Engineer: The target is Spore coat protein Y, from an unclassified Geomicrobium.

Target sequence: MKSFHCHSCSSCSKNTCSCVCETLKGIAKEQDRVQKSCGNGCYEKLLNPEPVYDTVPLILTTNMNRLLYALGDTREGESFITVFFRVDRVDGNCAVLELLRPFPELEIPAGMADVPLNQVVRNNDLLLVRTGQCTIVDCECLCTLKCLDPSFVE

Starting minibinder: SPPETPEEVVEAIERFEENSPHRGYYRRRLRFIAYQARRGRPDALARVVDLSAIAARRAPPEQRETLIERFARLRRAAARAIEEAAQ

All structures and binding effects here are computed predictions, not measurements.

The first round changes the binder's Tyr25 to Phe and Arg47 to Lys. Tyr25 rests on the target's Pro51 and Tyr53, and Arg47 forms a salt bridge with its Glu154. What happens?

Analyst: Predicted binding is about the same, so neither substitution is kept. Phe25 touches the same residues, suggesting the hydroxyl is dispensable. Lys47 keeps the salt bridge, though the binder's Arg29 loses its own to Glu154.

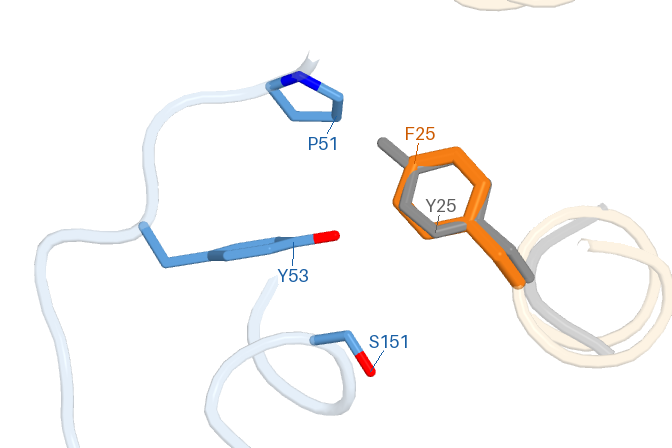
Tyr25 to Phe near the target's Pro51, Tyr53 and Ser151, with the old side chain gray, the new one orange and target residues blue. Only one of the repeated predictions is pictured each time, with dashes for its possible hydrogen bonds; only those that persist from model to model count as bonds in the text.

Engineer: Next come Arg28 to Phe, Tyr35 to Ile, Arg47 to Leu and Arg57 to Ala. On the target, Arg28 hydrogen-bonds to Asn124's backbone and lies against Asp125, Leu126, Leu127 and Phe152. Tyr35 touches Phe103, Arg47 pairs with Glu154, and Arg57 bonds to Pro49's backbone.

Analyst: Computed binding goes down sharply, and no reliable complex emerges. Losing several polar anchors together may be responsible, but no single substitution can be blamed.

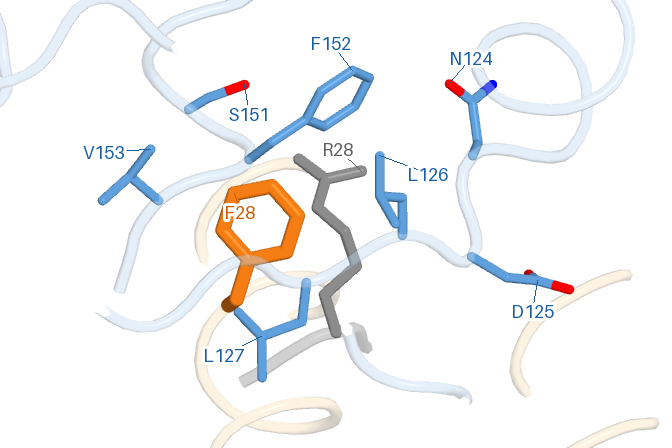
Arg28 to Phe beside the target's Asn124 through Leu127 and Ser151 through Val153.

Engineer: What about Tyr25 to Phe with Arg57 to His? Besides its backbone bond, Arg57 sits near the target's positively charged Lys45.

Analyst: The predicted effect is positive, and this becomes the working design. Phe25 touches Pro51, while His57 settles against the target's Pro49 and Glu50. The binder's Ala53 and Ile54 also reach Pro49. Since Phe25 came with no gain earlier, histidine is the likelier cause, perhaps by easing repulsion and fitting the proline.

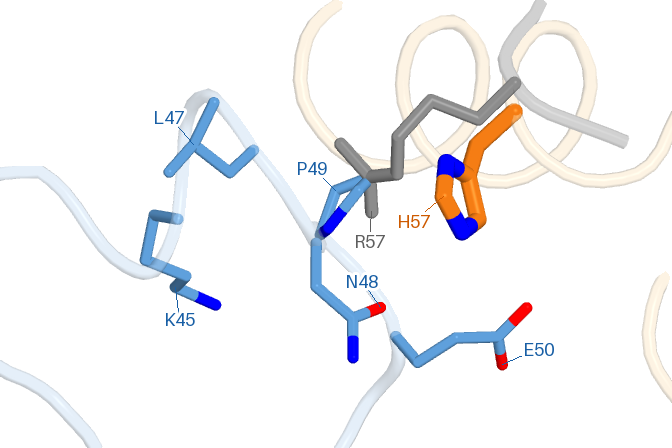
Arg57 to His beside the target's Lys45, Pro49 and Glu50.

Engineer: Now Arg29 to His and Ala53 to Thr. Arg29 touches the target's Leu127, bonds to the backbone of Ser151 and Val153, and pairs with Glu154. Ala53 meets Pro49.

Analyst: This variant is far less likely to bind, by the model, and has no dependable placement. Histidine may be too short for those backbone bonds, or threonine may crowd Pro49.

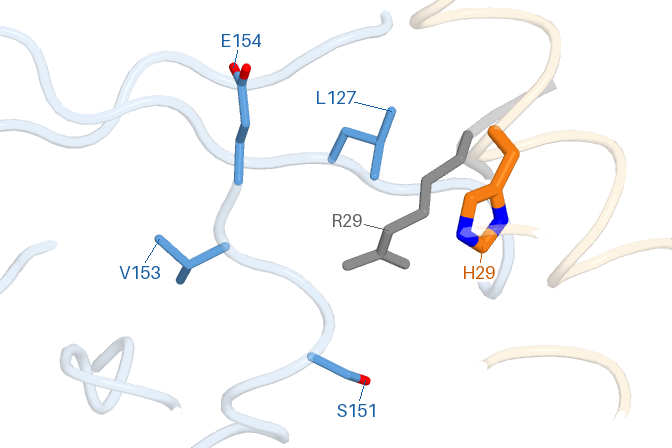
Arg29 to His near the target's Leu127, Ser151, Val153 and Glu154.

Engineer: And Phe25 to Glu with Arg58 to Glu? Phe25 covers the target's Pro51, and Arg58 forms a salt bridge with its Glu50.

Analyst: Predicted binding is much weaker, with no trustworthy arrangement. Plausibly, one carboxylate spoils a nonpolar contact while the other repels Glu50.

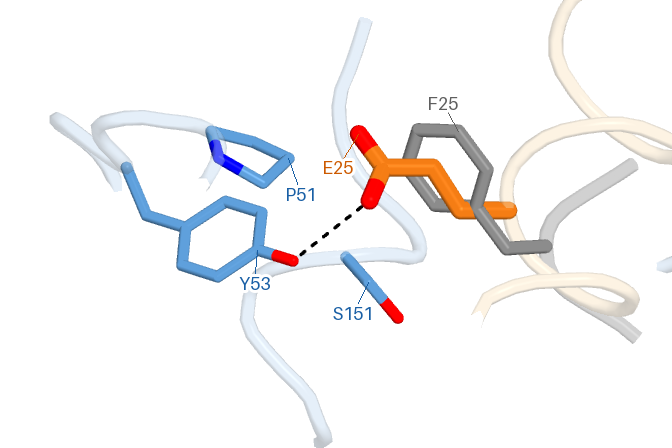
Phe25 to Glu near the target's Pro51, Tyr53 and Ser151.

Engineer: The next round has Arg31 to Lys and Ala53 to Ser. Arg31 pairs with the target's Asp125, and Ala53 sits against Pro49.

Analyst: The predicted effect is strongly negative, and the binder's placement is uncertain. Both Ala53 replacements add a hydroxyl beside the proline, which may suit it poorly, but neither comes alone.

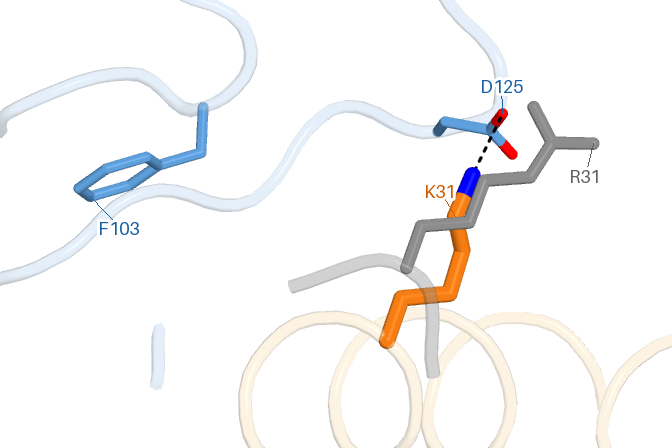
Arg31 to Lys near the target's Phe103 and Asp125.

Engineer: How about Phe32 to Tyr and Arg41 to Glu? Phe32 lies on the target's Phe103, Leu127 and Val129. Arg41, in a binder loop, touches the target's Arg75 despite their like charges.

Analyst: Computed binding is essentially level, so the working design stays. Tyr32 keeps the same hydrophobic partners. Glu41 only grazes Arg75, which may be why reversing the charge brings no apparent benefit.

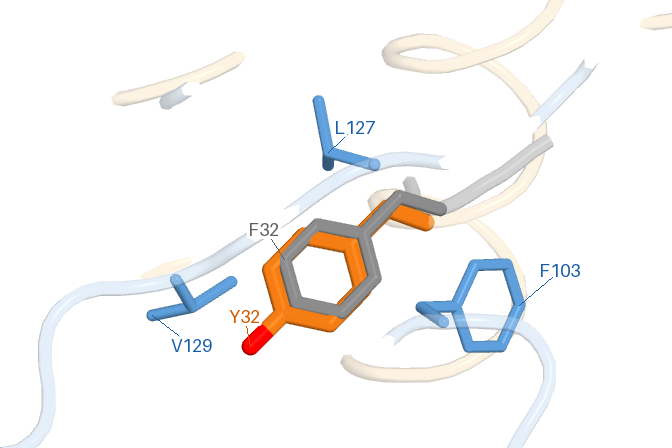
Phe32 to Tyr against the target's Phe103, Leu127 and Val129.

Engineer: Phe32 to Tyr now comes with Glu14 to Asp, Asp43 to Glu and Glu84 to Arg. Of these binder residues, only Phe32 consistently touches the target.

Analyst: Computed binding goes up, and all four are carried forward. Tyr32 adds contact with the target's Glu154, Glu43 pairs with its Arg75, and the binder's Arg41 pairs with Glu76, though it also nears the target's Arg101. Asp14 and Arg84 make no lasting contact. Glutamate's extra reach may help, but the credit is shared.

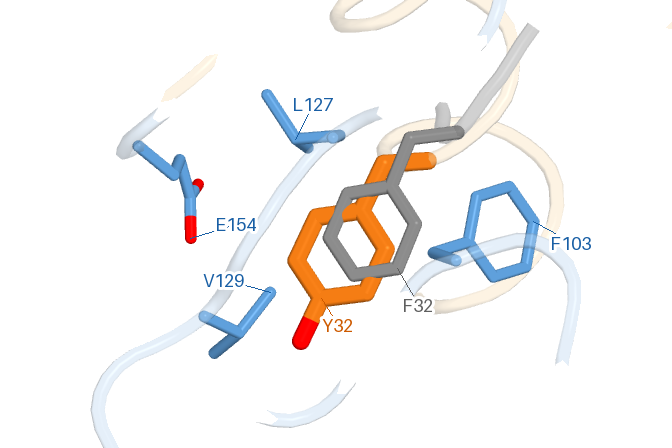
Phe32 to Tyr with the target's Phe103, Leu127, Val129 and Glu154.

Engineer: Then Phe25 to His and Glu43 to Gly? Phe25 now touches the target's Pro51, Tyr53 and Ser151, and Glu43 holds Arg75.

Analyst: Predicted binding is far weaker, and the model finds no convincing complex. Glycine cannot make the salt bridge and may loosen the third helix, while histidine offers Pro51 a more polar ring.

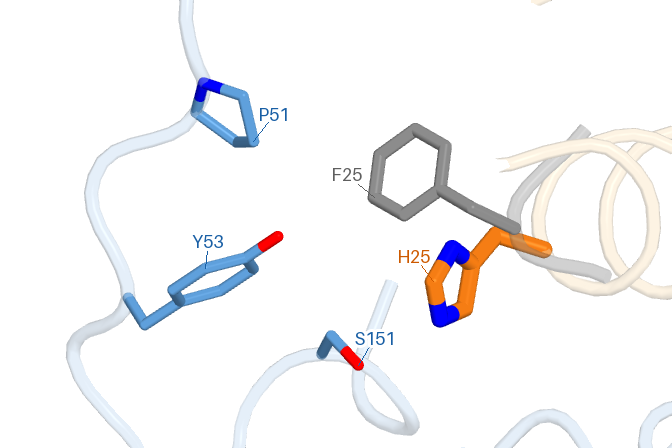
Phe25 to His, laid onto the earlier design's pose, near the target's Pro51, Tyr53 and Ser151.

Engineer: What of Arg47 to Lys with Ala56 to Leu? Arg47 touches and pairs with the target's Glu154, while Ala56 has no regular partner there.

Analyst: The result is more likely to bind, by the model, and becomes the working design. Lys47 keeps the salt bridge, and Leu56 makes no consistent target contact. The contacts don't explain the gain.

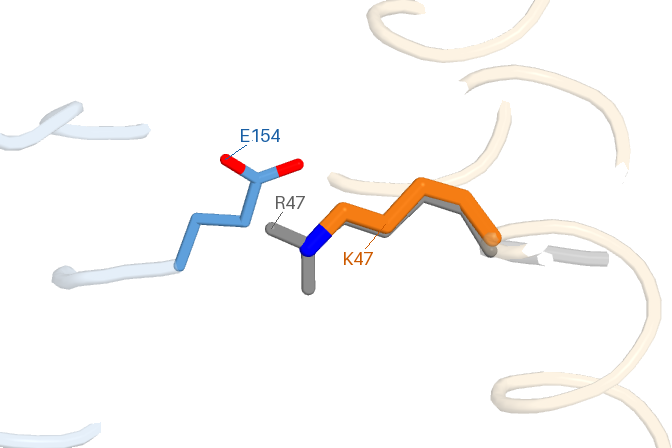
Arg47 to Lys beside the target's Glu154.

Engineer: Next are Arg41 to Trp and Glu43 to Val. They currently form salt bridges with the target's Glu76 and Arg75, respectively.

Analyst: The predicted effect is negative. Trp41 just brushes Glu76, and Val43 loses hold of the target. Nonpolar side chains seem ill suited to this charged loop.

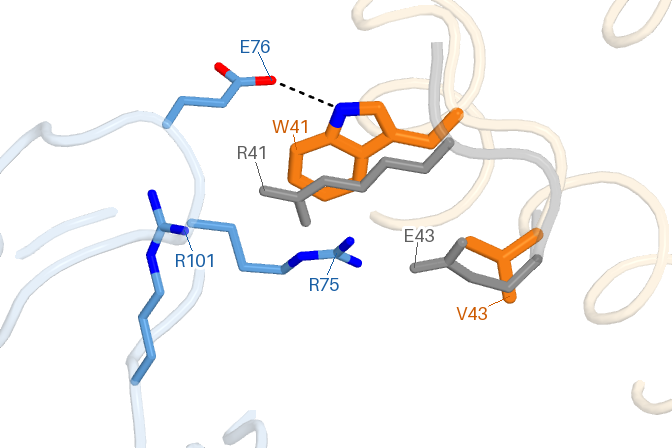
Arg41 to Trp and Glu43 to Val near the target's Arg75, Glu76 and Arg101.

Engineer: And Arg41 to Met with Glu43 to Tyr, at those same salt bridges?

Analyst: Computed binding goes down steeply, leaving no credible pose. Again both charges are removed, a likely cost, though that doesn't explain why this pair fares worse.

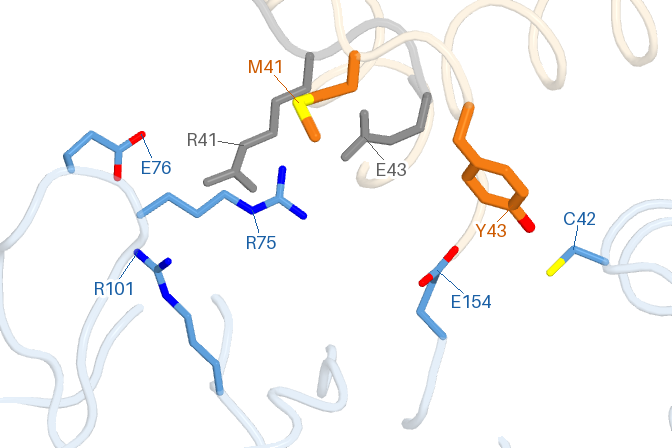
Arg41 to Met and Glu43 to Tyr near the target's Arg75, Glu76 and Arg101.

Engineer: Now Arg31 to Lys with Gln36 to His. Arg31 pairs with the target's Asp125, and Gln36 skims its Glu154.

Analyst: Predicted binding is weaker. Lys31 keeps the salt bridge, His36 makes no lasting contact, and the binder's Arg29 regains its pairing with Glu154. However, the binder's Tyr35 loses a hydrogen bond to the target's Arg101, and its Arg39 lets go of Glu76, which may explain the decline. A complex persists with Lys31, casting more suspicion on Ser53 earlier.

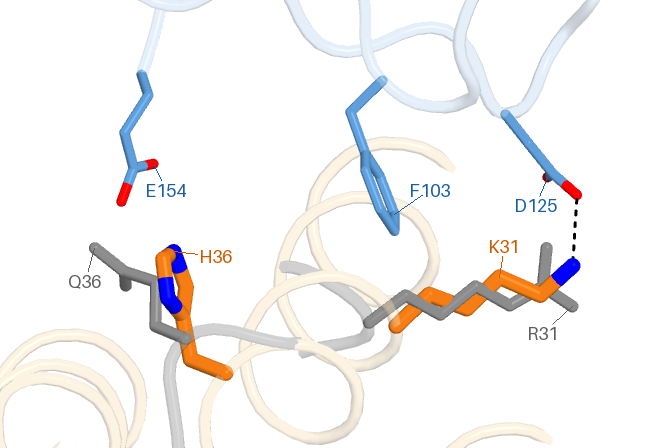
Arg31 to Lys and Gln36 to His near the target's Phe103, Asp125 and Glu154.

Engineer: What about Lys47 to Gln and His57 to Arg? Lys47 pairs with the target's Glu154, and His57 rests on Pro49 and Glu50.

Analyst: The predicted effect is large and negative. Gln47 hardly reaches Glu154, although the binder's Arg29 pairs with it, and Arg57 touches only Pro49. Also gone are binder Arg28's packing on Asn124, Tyr32's on Glu154 and Ala53's on Pro49. Both the lost charge and the looser fit probably matter.

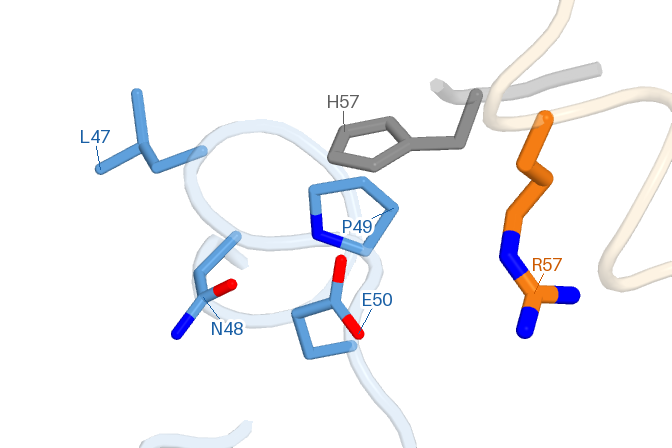
His57 to Arg beside the target's Leu47, Asn48, Pro49 and Glu50.

Engineer: And Tyr32 to Leu with Arg41 to Glu? Tyr32 spans the target's Phe103, Leu127, Val129 and Glu154, while Arg41 touches Arg75 and pairs with Glu76.

Analyst: By the model, this is much less likely to bind. Leu32 misses Val129, and the binder's Arg29 leaves Leu127, though its Arg28 gains a hydrogen bond to the target's Ser151. Glu41 pairs with Arg75 but faces Glu76's like charge. Glu41 appeared tolerable in an earlier background, so the lost aromatic ring is the stronger suspect.

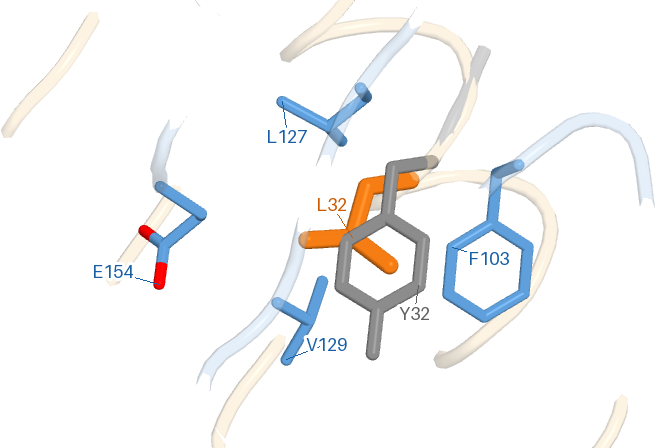
Tyr32 to Leu against the target's Phe103, Leu127, Val129 and Glu154.

Engineer: Which design is best overall?

Analyst: The working design from the tenth round, whose predicted binding is far stronger than the start's. It carries Glu14 to Asp, Tyr25 to Phe, Phe32 to Tyr, Asp43 to Glu, Arg47 to Lys, Ala56 to Leu, Arg57 to His and Glu84 to Arg.

Its sequence: SPPETPEEVVEAIDRFEENSPHRGFYRRRLRYIAYQARRGRPEALAKVVDLSAIALHRAPPEQRETLIERFARLRRAAARAIERAAQ

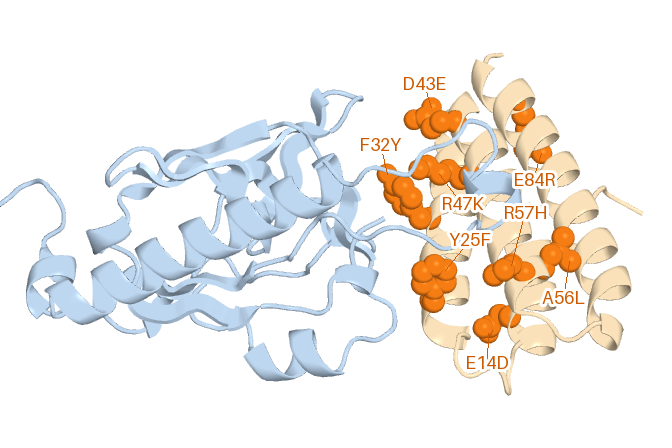
The final complex, with the target pale blue, the binder pale orange and side chains that differ from the start as orange spheres.

Engineer: What does this target want from a binder?

Analyst: The predictions favor an aromatic center surrounded by matched charges, though all substitutions came in groups. On the binder's second helix, that means Phe or Tyr at 32 over the target's Phe103, Leu127 and Val129, Tyr35 against Phe103, and Phe or Tyr at 25 on Pro51. Arg28 and Arg29 hold the target's backbone. On the third helix, small Ala53, Ile54 and His57 fit around the target's Pro49.

The favored charge pairs, binder first, are Arg27 and Arg31 with Asp125, Arg39 and Arg41 with Glu76, Glu43 with Arg75, Lys47 with Glu154, and Arg58 with Glu50. The predictions argue against polar replacements at binder positions 25 and 53, leucine at 32, an acid at 58, and stripping the charges from 41 and 43 or from 47.